The target is the DUF861 domain-containing protein from Pigmentiphaga aceris, possibly one domain of a longer chain.

Target sequence: MPVTVLSQTSTVALPEDGPLLASLTDPASRTGTLHIPLEGAGDNRTGVWECTPGRFARQLKNAELMHIVAGSCTFTPEGGEPHAISAGDTLFFPAHTRGMWEIHQTLRKVFVVFADIPEQ

Starting binder, a minibinder of 65 residues: SKKKYSLEEKDKMFDEILELMVEIMQKHGGDKKITQKIEKLYLKALANDEFIPEIIEFLKEVRNQ

This is the structural model for those sequences.
């Protein structure tokens, strides 16, 4: 009976990814990611992600649910207004969302990336 | 105005933009003139499809420097 628990997601240590290659700021934003396999969730993925201050472009090919556990940012979506985002917020990004991120205070999120739906 | 890119076309165009940005930032990341212009053009392309070719052209020009 597999229940997966990740305790203390606001403080758990994350493997470092290094500088975010598409960062437009100097120094570049740096990221860290802890991937967590989920038994019984198919190809859906979850984990904890952290990003230091900076601005970067990003395109999400898959839909993603994000819960922000620390920090703050502004996201400017394609064709839309900037969204101010901070700890405590939960956001859903449809597949093919693109925009500009500005991280103001090191941002940490718990995320679920939804796998593509297979065609019949 | 026509729009006129399909969702798939825009995904590919923005993939190209991001790939070019990665390449340029490795060589020119400390040059504020370049990075500020990239940001302005990216925001412009986000706001209106007709400006997507403009950022692609600029990124390719910088890559050739």
């Amino acid at each position: 009976m597999p229940v997966t628990v990740l305790s203390q997601t606001s403080t758990v240590a994350l493997p470092e990814d290094g500088p975010l290659l598409a960062s437009l700021t100097d120094p570049a934003s740096r990221t860290g990611t802890l991937h967590i396999p989920l038994e019984g969730a198919g190809d859906n993925r979850t984990g904890v992600w952290e990003c230091t201050p900076g601005r970067f472009a990003r395109q999400l090919k898959n839909a993603e649910l994000m819960h922000i556990v620390a920090g703050s940012c502004t996201f400017t979506p394609e064709g839309g207004e900037p969204h101010a985002i901070s700890a405590g917020d939960t956001l859903f990004f449809p597949a093919h969302t693109r925009g500009m991120w500005e991280i103001h205070q090191t941002l940490r999120k718990v995320f679920v990336v939804f796998a593509d739906i297979p065609e019949q | 105005s026509k729009k006129k890119y399909s969702l798939e076309e825009k995904d590919k165009m923005f993939d190209e933009i991001l790939e070019l940005m990665v390449e340029i930032m490795q060589k020119h990341g400390g040059d504020k003139k370049i990075t500020q212009k990239i940001e302005k053009l990216y925001l412009k392309a986000l706001a209106n499809d007709e400006f997507i070719p403009e950022i692609i052209e600029f990124l390719k020009e910088v890559r050739n420097q």

Everything you hear about structure or binding comes from a computer model judging predicted complexes, and none of it has been measured.

## Trial 1: K10->N

We start on the binder's first helix. K10 forms a salt bridge with the target's E78, and it also sits near the target's R98, a positive charge close to its own. The change is K10->N, which swaps a long, charged side chain for a short, neutral one.

Binding of the binder after K10->N is predicted to be worse than that of the working design. N10 keeps only a faint contact with the target's R98, and the bridge to E78 is gone. The binder's K3 picks up a salt bridge with E78 instead, but that doesn't make up the difference in the model. The likely reason is the lost positive charge at position 10. The working design stays as it was.

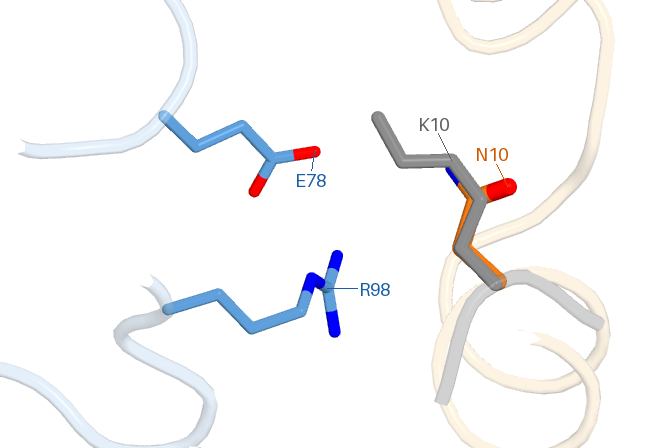
Close-up of K10->N with the target's E78 and R98, the old side chain in gray, the new one in orange and the target's residues in blue. Only one of the repeated predictions is pictured each time, with dashes for its possible hydrogen bonds; the text counts only contacts that most of the models share.

## Trial 2: L46->A

Now to the second helix. L46 rests against the target's E78, R98 and G99, and its backbone hydrogen-bonds with the backbone of the target's G79. The change is L46->A, which keeps the residue nonpolar but removes most of its side chain.

Introduced into the binder, L46->A gives a predicted affinity that is badly compromised. A46 still meets E78, but it loses R98, G99 and the backbone bond to G79. Nearby, the binder's Y42 loses its hydrogen bond to the backbone of G99, and L43 loses M100. Probably alanine is simply too small to fill the space leucine occupied. L46 stays.

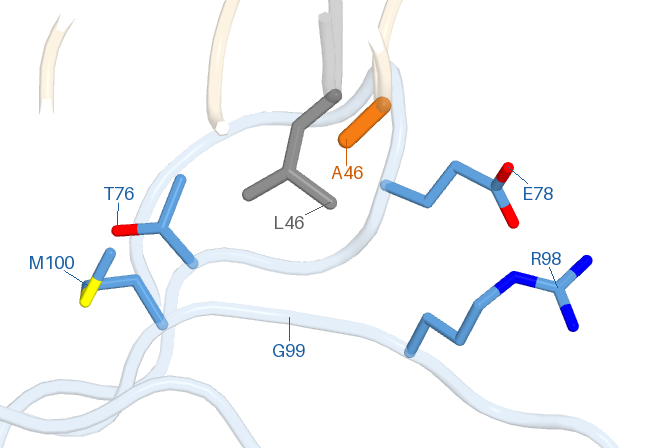
Close-up of L46->A with the target's T76, E78, R98, G99 and M100.

## Trial 3: K10->H

Back to K10, still bridged to the target's E78 and still close to R98. This time the change is K10->H. Histidine is shorter than lysine, has a ring, and is mostly uncharged at neutral pH.

For the binder carrying K10->H, the association with the target is predicted to be strongly disfavored relative to the working design. H10 only grazes E78 and R98, and the salt bridge is lost. As with asparagine, the likely cost is the missing full positive charge next to E78. The lysine remains.

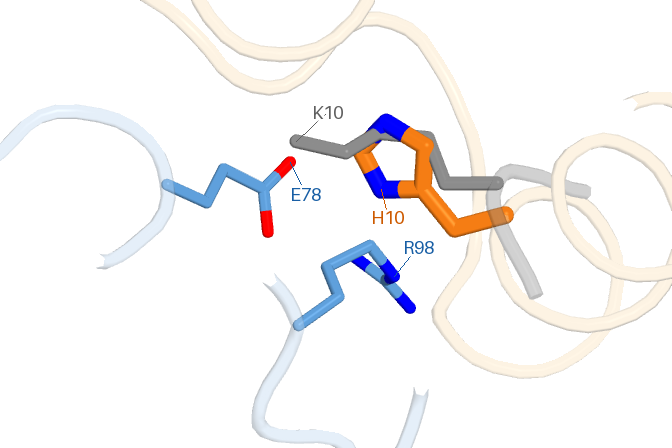
Close-up of K10->H with the target's E78 and R98.

## Trial 4: F14->L

One turn further along the first helix is F14, whose ring lies against the target's R98. The change is F14->L: still greasy, but no longer aromatic.

Upon F14->L, the complex with the target is predicted to form far less readily. L14 does reach R98, and touches the target's Q59 as well, so the direct contacts don't look poorer. The losses are around it: the binder's L18 comes away from the target's A57, and Y42 loses both its contact with G99 and its hydrogen bond to that residue's backbone. One plausible reading is that the flat, broad ring suits R98 better than leucine does, since aromatic rings often stack well against arginine. F14 is kept.

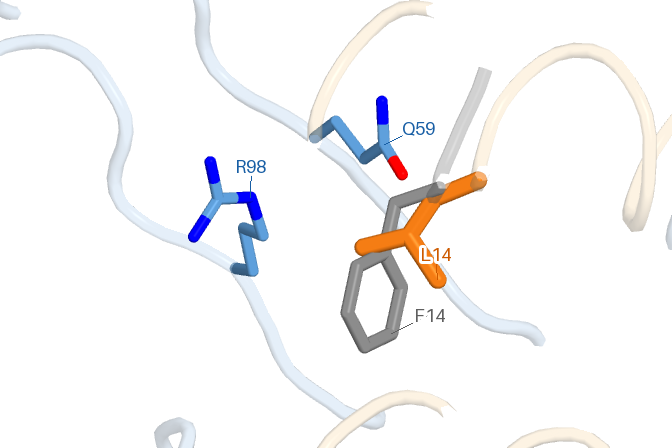
Close-up of F14->L with the target's Q59 and R98.

## Trial 5: V22->G

V22 is further down the same helix, where it touches L21 and A22 in a loop of the target. The change is V22->G, which removes the side chain altogether. Glycine usually loosens a helix, so there is a general argument against it.

Carrying V22->G, the binder is predicted to bind better than the working design. G22 itself has almost no contact with L21 and A22. Its neighbors gain, though: the binder's L18 now meets the target's A22 and R58, and M21 meets A22. Perhaps removing valine's bulk lets this stretch of helix settle closer to the loop. This change is carried forward, so the working design now has G22.

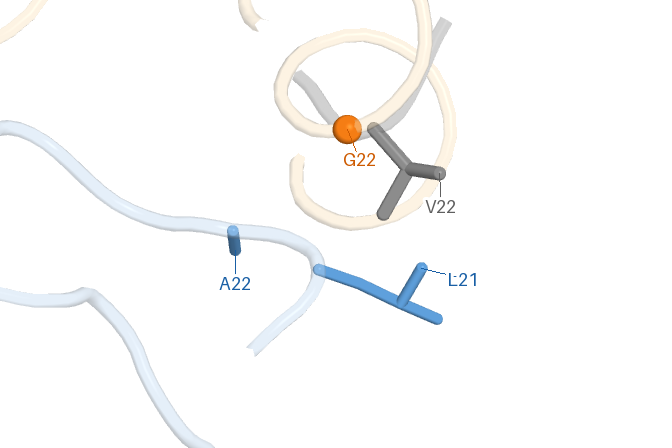
Close-up of V22->G with the target's L21 and A22.

## Trial 6: N48->S

N48 lies in the loop between the binder's second and third helices and has no lasting contact with the target. The change is N48->S, one small polar residue for another.

Binding of the binder after N48->S is predicted to be worse than that of the working design. S48 doesn't touch the target either. Elsewhere, the binder's M21 loses A22 and A57, and L46 loses its backbone bond with G79, while D11 gains a contact with the target's K61. Nothing at position 48 itself explains the result, so we leave the cause open. N48 stays.

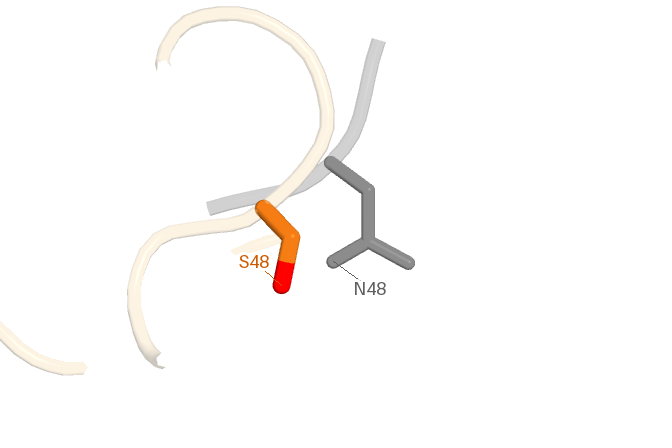
Close-up of N48->S, where no target residue is near enough to be drawn.

## Trial 7: G30->K

G30 is in the loop between the first and second helices, and it only just reaches the target's D26. The change is G30->K, which sets a long positive side chain opposite a negative one.

Introduced into the binder, G30->K gives a predicted affinity that is conserved, about level with the working design. K30 does form a salt bridge with D26. An exposed bridge often earns little, because both charges must give up water to make it, and that may be the case here. The change isn't carried forward.

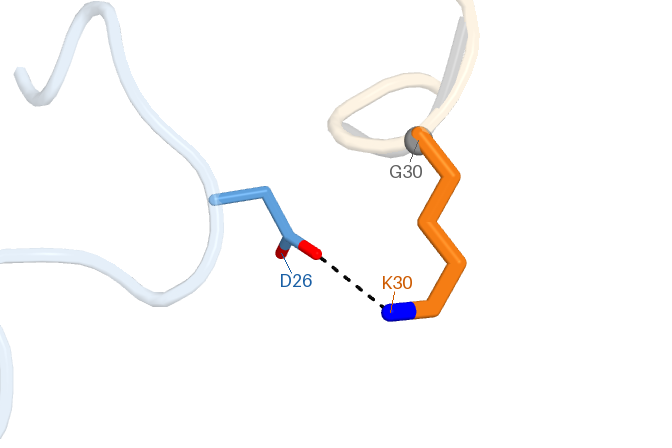
Close-up of G30->K with the target's D26.

## Trial 8: Y42->V

Y42, on the second helix, rests against the target's A57, G99 and M100, and its side chain hydrogen-bonds to the backbone of G99. The change is Y42->V, which takes away both the ring and the hydroxyl.

For the binder carrying Y42->V, the association with the target is predicted to be strongly disfavored relative to the working design. V42 has only slight contact with A57 and M100, and the hydrogen bond is gone. On the first helix, L18 and M21 also lose target contacts. Valine is probably too small to cover this patch, and it has no polar group to offer G99. Y42 stays.

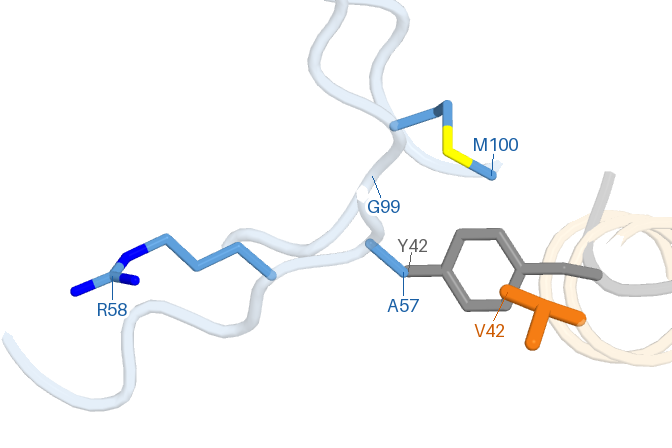
Close-up of Y42->V with the target's A57, R58, G99 and M100.

## Trial 9: K10->W

K10 again. In the working design it bridges to the target's E78 and also lies along R98. The change is K10->W, a large aromatic in place of the charge.

Upon K10->W, the complex with the target is predicted to form far less readily. W10 keeps the contact with R98 but has no salt bridge with E78. The binder's E39 also loses its contact with R55, and L46 its backbone bond with G79. The shared loss across asparagine, histidine and tryptophan is the bridge to E78, so that remains the likeliest reason. The lysine stays.

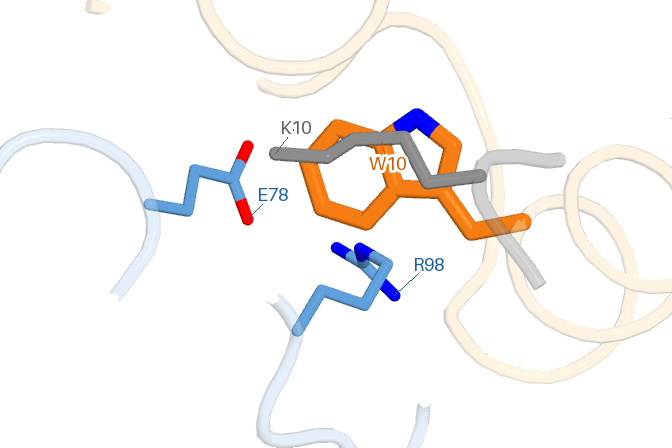
Close-up of K10->W with the target's E78 and R98.

## Trial 10: M25->H

M25 is near the end of the first helix, against S23 and L24 in the target's loop. The change is M25->H, from a flexible greasy chain to a polar ring.

Carrying M25->H, the binder is predicted to bind much like the working design. H25 keeps S23 and L24, adds A28, and its side chain hydrogen-bonds to the backbone of the target's T25. Against that, L46 loses its backbone bond with G79. The gain and the loss may roughly cancel. M25 is retained.

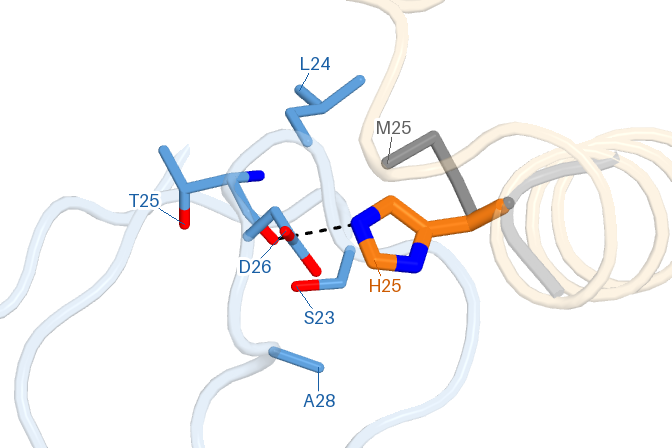
Close-up of M25->H with the target's S23, L24, T25, D26 and A28.

## Trial 11: L46->V

We return to L46, which covers the target's E78, R98 and G99 and shares a backbone bond with G79. The change is L46->V, a milder trim than alanine.

Binding of the binder after L46->V is predicted to be far worse than that of the working design. V46 holds on to E78 and R98 but loses G99 and the bond with G79. Even this modest shortening seems to leave the spot underfilled. Leucine remains.

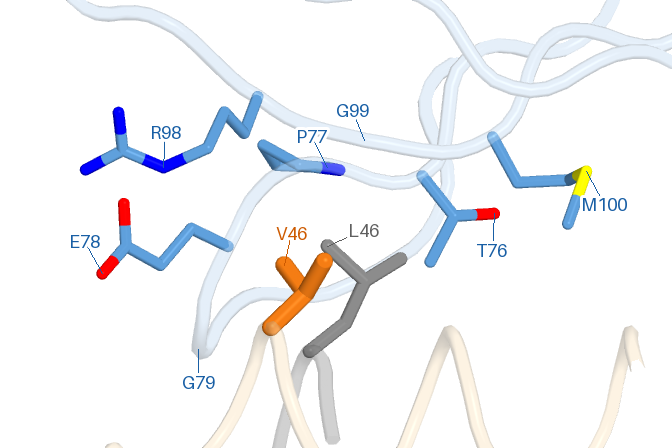
Close-up of L46->V with the target's T76, P77, E78, G79, R98, G99 and M100.

## Trial 12: M25->L

M25 still lies on the target's S23 and L24. The change is M25->L, nonpolar for nonpolar, but shorter and branched.

Introduced into the binder, M25->L gives a predicted affinity that is compromised. L25 meets A22 instead of S23 and L24, and the binder's L18 and M21 both lose their contact with A22. Leucine's shorter reach may be the reason. M25 stays.

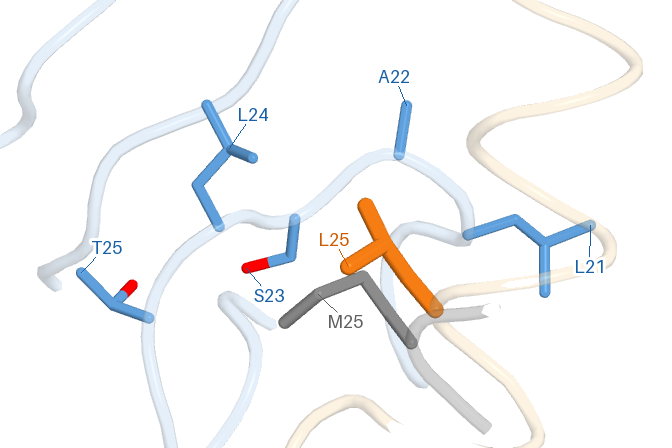
Close-up of M25->L with the target's L21, A22, S23, L24 and T25.

## Trial 13: M21->I

M21, on the first helix, touches the target's A22, L24 and A57. The change is M21->I, which trades a long, flexible side chain for a compact, branched one.

For the binder carrying M21->I, the association with the target is predicted to be favored over the working design. I21 keeps A22 and L24 but gives up A57. Around it, D11 gains K61 and M25 gains T25, while I38 and E39 both lose L24. These mixed contacts don't really explain the gain. The change is carried forward, and the working design now has both G22 and I21.

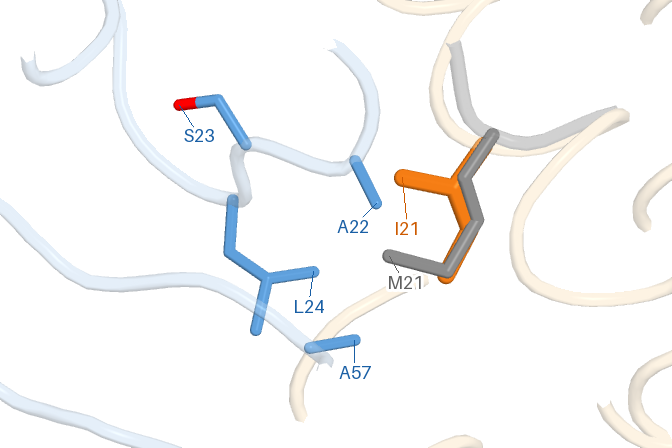
Close-up of M21->I with the target's A22, S23, L24 and A57.

## Trial 14: D11->I

D11 is a busy residue on the first helix. Its backbone hydrogen-bonds to the target's Q59, and the residue also hydrogen-bonds to H96, forms a salt bridge with R98 and touches K61. The change is D11->I, which replaces a charge with a greasy side chain.

Upon D11->I, the complex with the target is predicted to form far less readily. I11 only rests against H96, with every hydrogen bond and the salt bridge gone. Isoleucine's side chain can't answer the polar groups here, which is the likely reason. D11 stays.

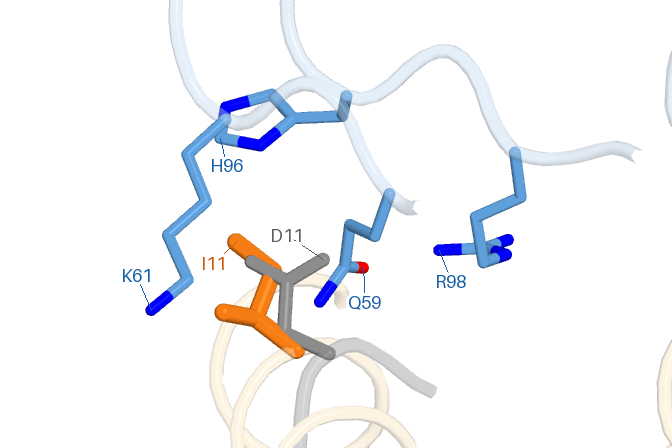
Close-up of D11->I with the target's Q59, K61, H96 and R98.

## Trial 15: D11->N

Same position, same starting contacts with the target's Q59, K61, H96 and R98. The change is D11->N, which removes the charge but keeps the size and polarity.

Carrying D11->N, the binder is predicted to bind about as well as the working design. N11 keeps the backbone bond to Q59 and hydrogen-bonds to both H96 and R98. The salt bridge with R98 is lost, and so is the one between the binder's D15 and K61. Hydrogen bonding seems to be enough at this position. Aspartate is kept.

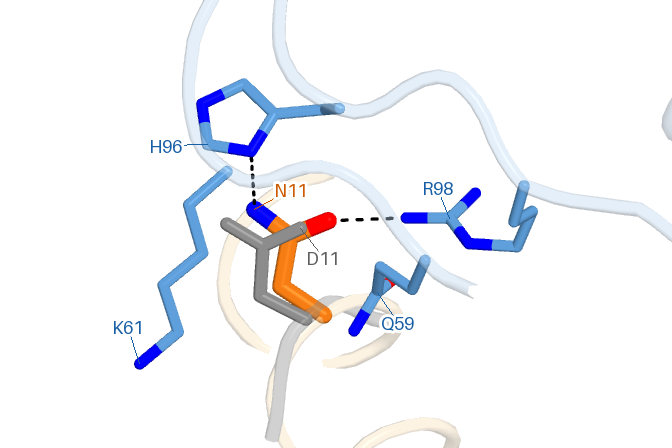
Close-up of D11->N with the target's Q59, K61, H96 and R98.

## Trial 16: L7->E

L7, near the start of the first helix, rests against the target's H96. The change is L7->E, which brings a negative charge close to R98.

Binding of the binder after L7->E is predicted to be on par with that of the working design. E7 still touches H96, and it adds a salt bridge and a backbone hydrogen bond to R98. As with K30, the new bridge brings no clear gain, perhaps because of the cost of stripping water from the charges. L7 stays.

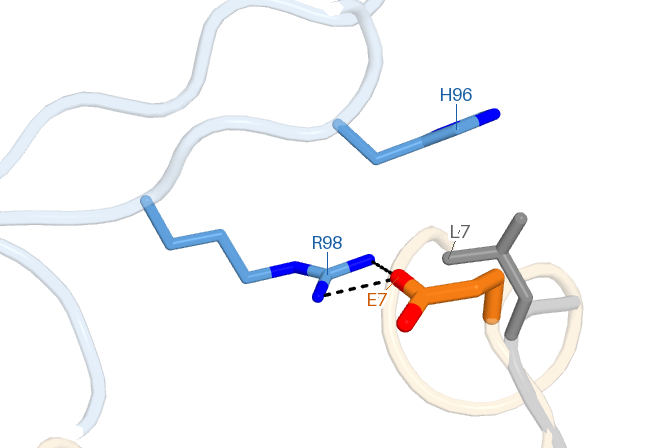
Close-up of L7->E with the target's H96 and R98.

## The overall best

The best design is the start plus V22->G and M21->I, and it is predicted to bind far better than the start.

Final binder: SKKKYSLEEKDKMFDEILELIGEIMQKHGGDKKITQKIEKLYLKALANDEFIPEIIEFLKEVRNQ

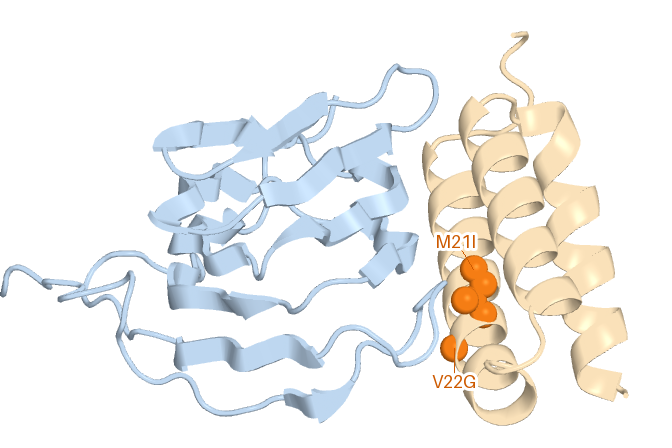
The whole final complex, with the target in pale blue, the binder in pale orange and the side chains that differ from the start as orange spheres.

## What this target wants from a binder

The predictions favor a first helix that mixes charge, polarity and one aromatic. Position 10 wants lysine, facing the target's E78; every replacement tried loses that bridge and ranks lower. Position 11 wants a polar side chain for H96 and R98: aspartate and asparagine do equally well, and isoleucine does badly. Position 14 favors phenylalanine against R98, though leucine is the only alternative tried.

On the second helix, the predictions favor a full-sized leucine at 46, where both smaller residues fail, and a tyrosine at 42, which covers A57, G99 and M100 and bonds to the backbone of G99.

Near the target's loop from L21 to T25, shape seems to matter. Glycine at 22 and isoleucine at 21 are each predicted to help, though the contacts only hint at why for the first and don't settle it for the second. Position 25 accepts methionine or histidine, but not leucine.

What to avoid is trimming 42 or 46, dropping the charge at 10, or putting a greasy residue at 11. Extra salt bridges, as at 7 and 30, aren't predicted to add much. And N48 is a reminder that a residue with no target contact can still matter, for reasons these models don't show.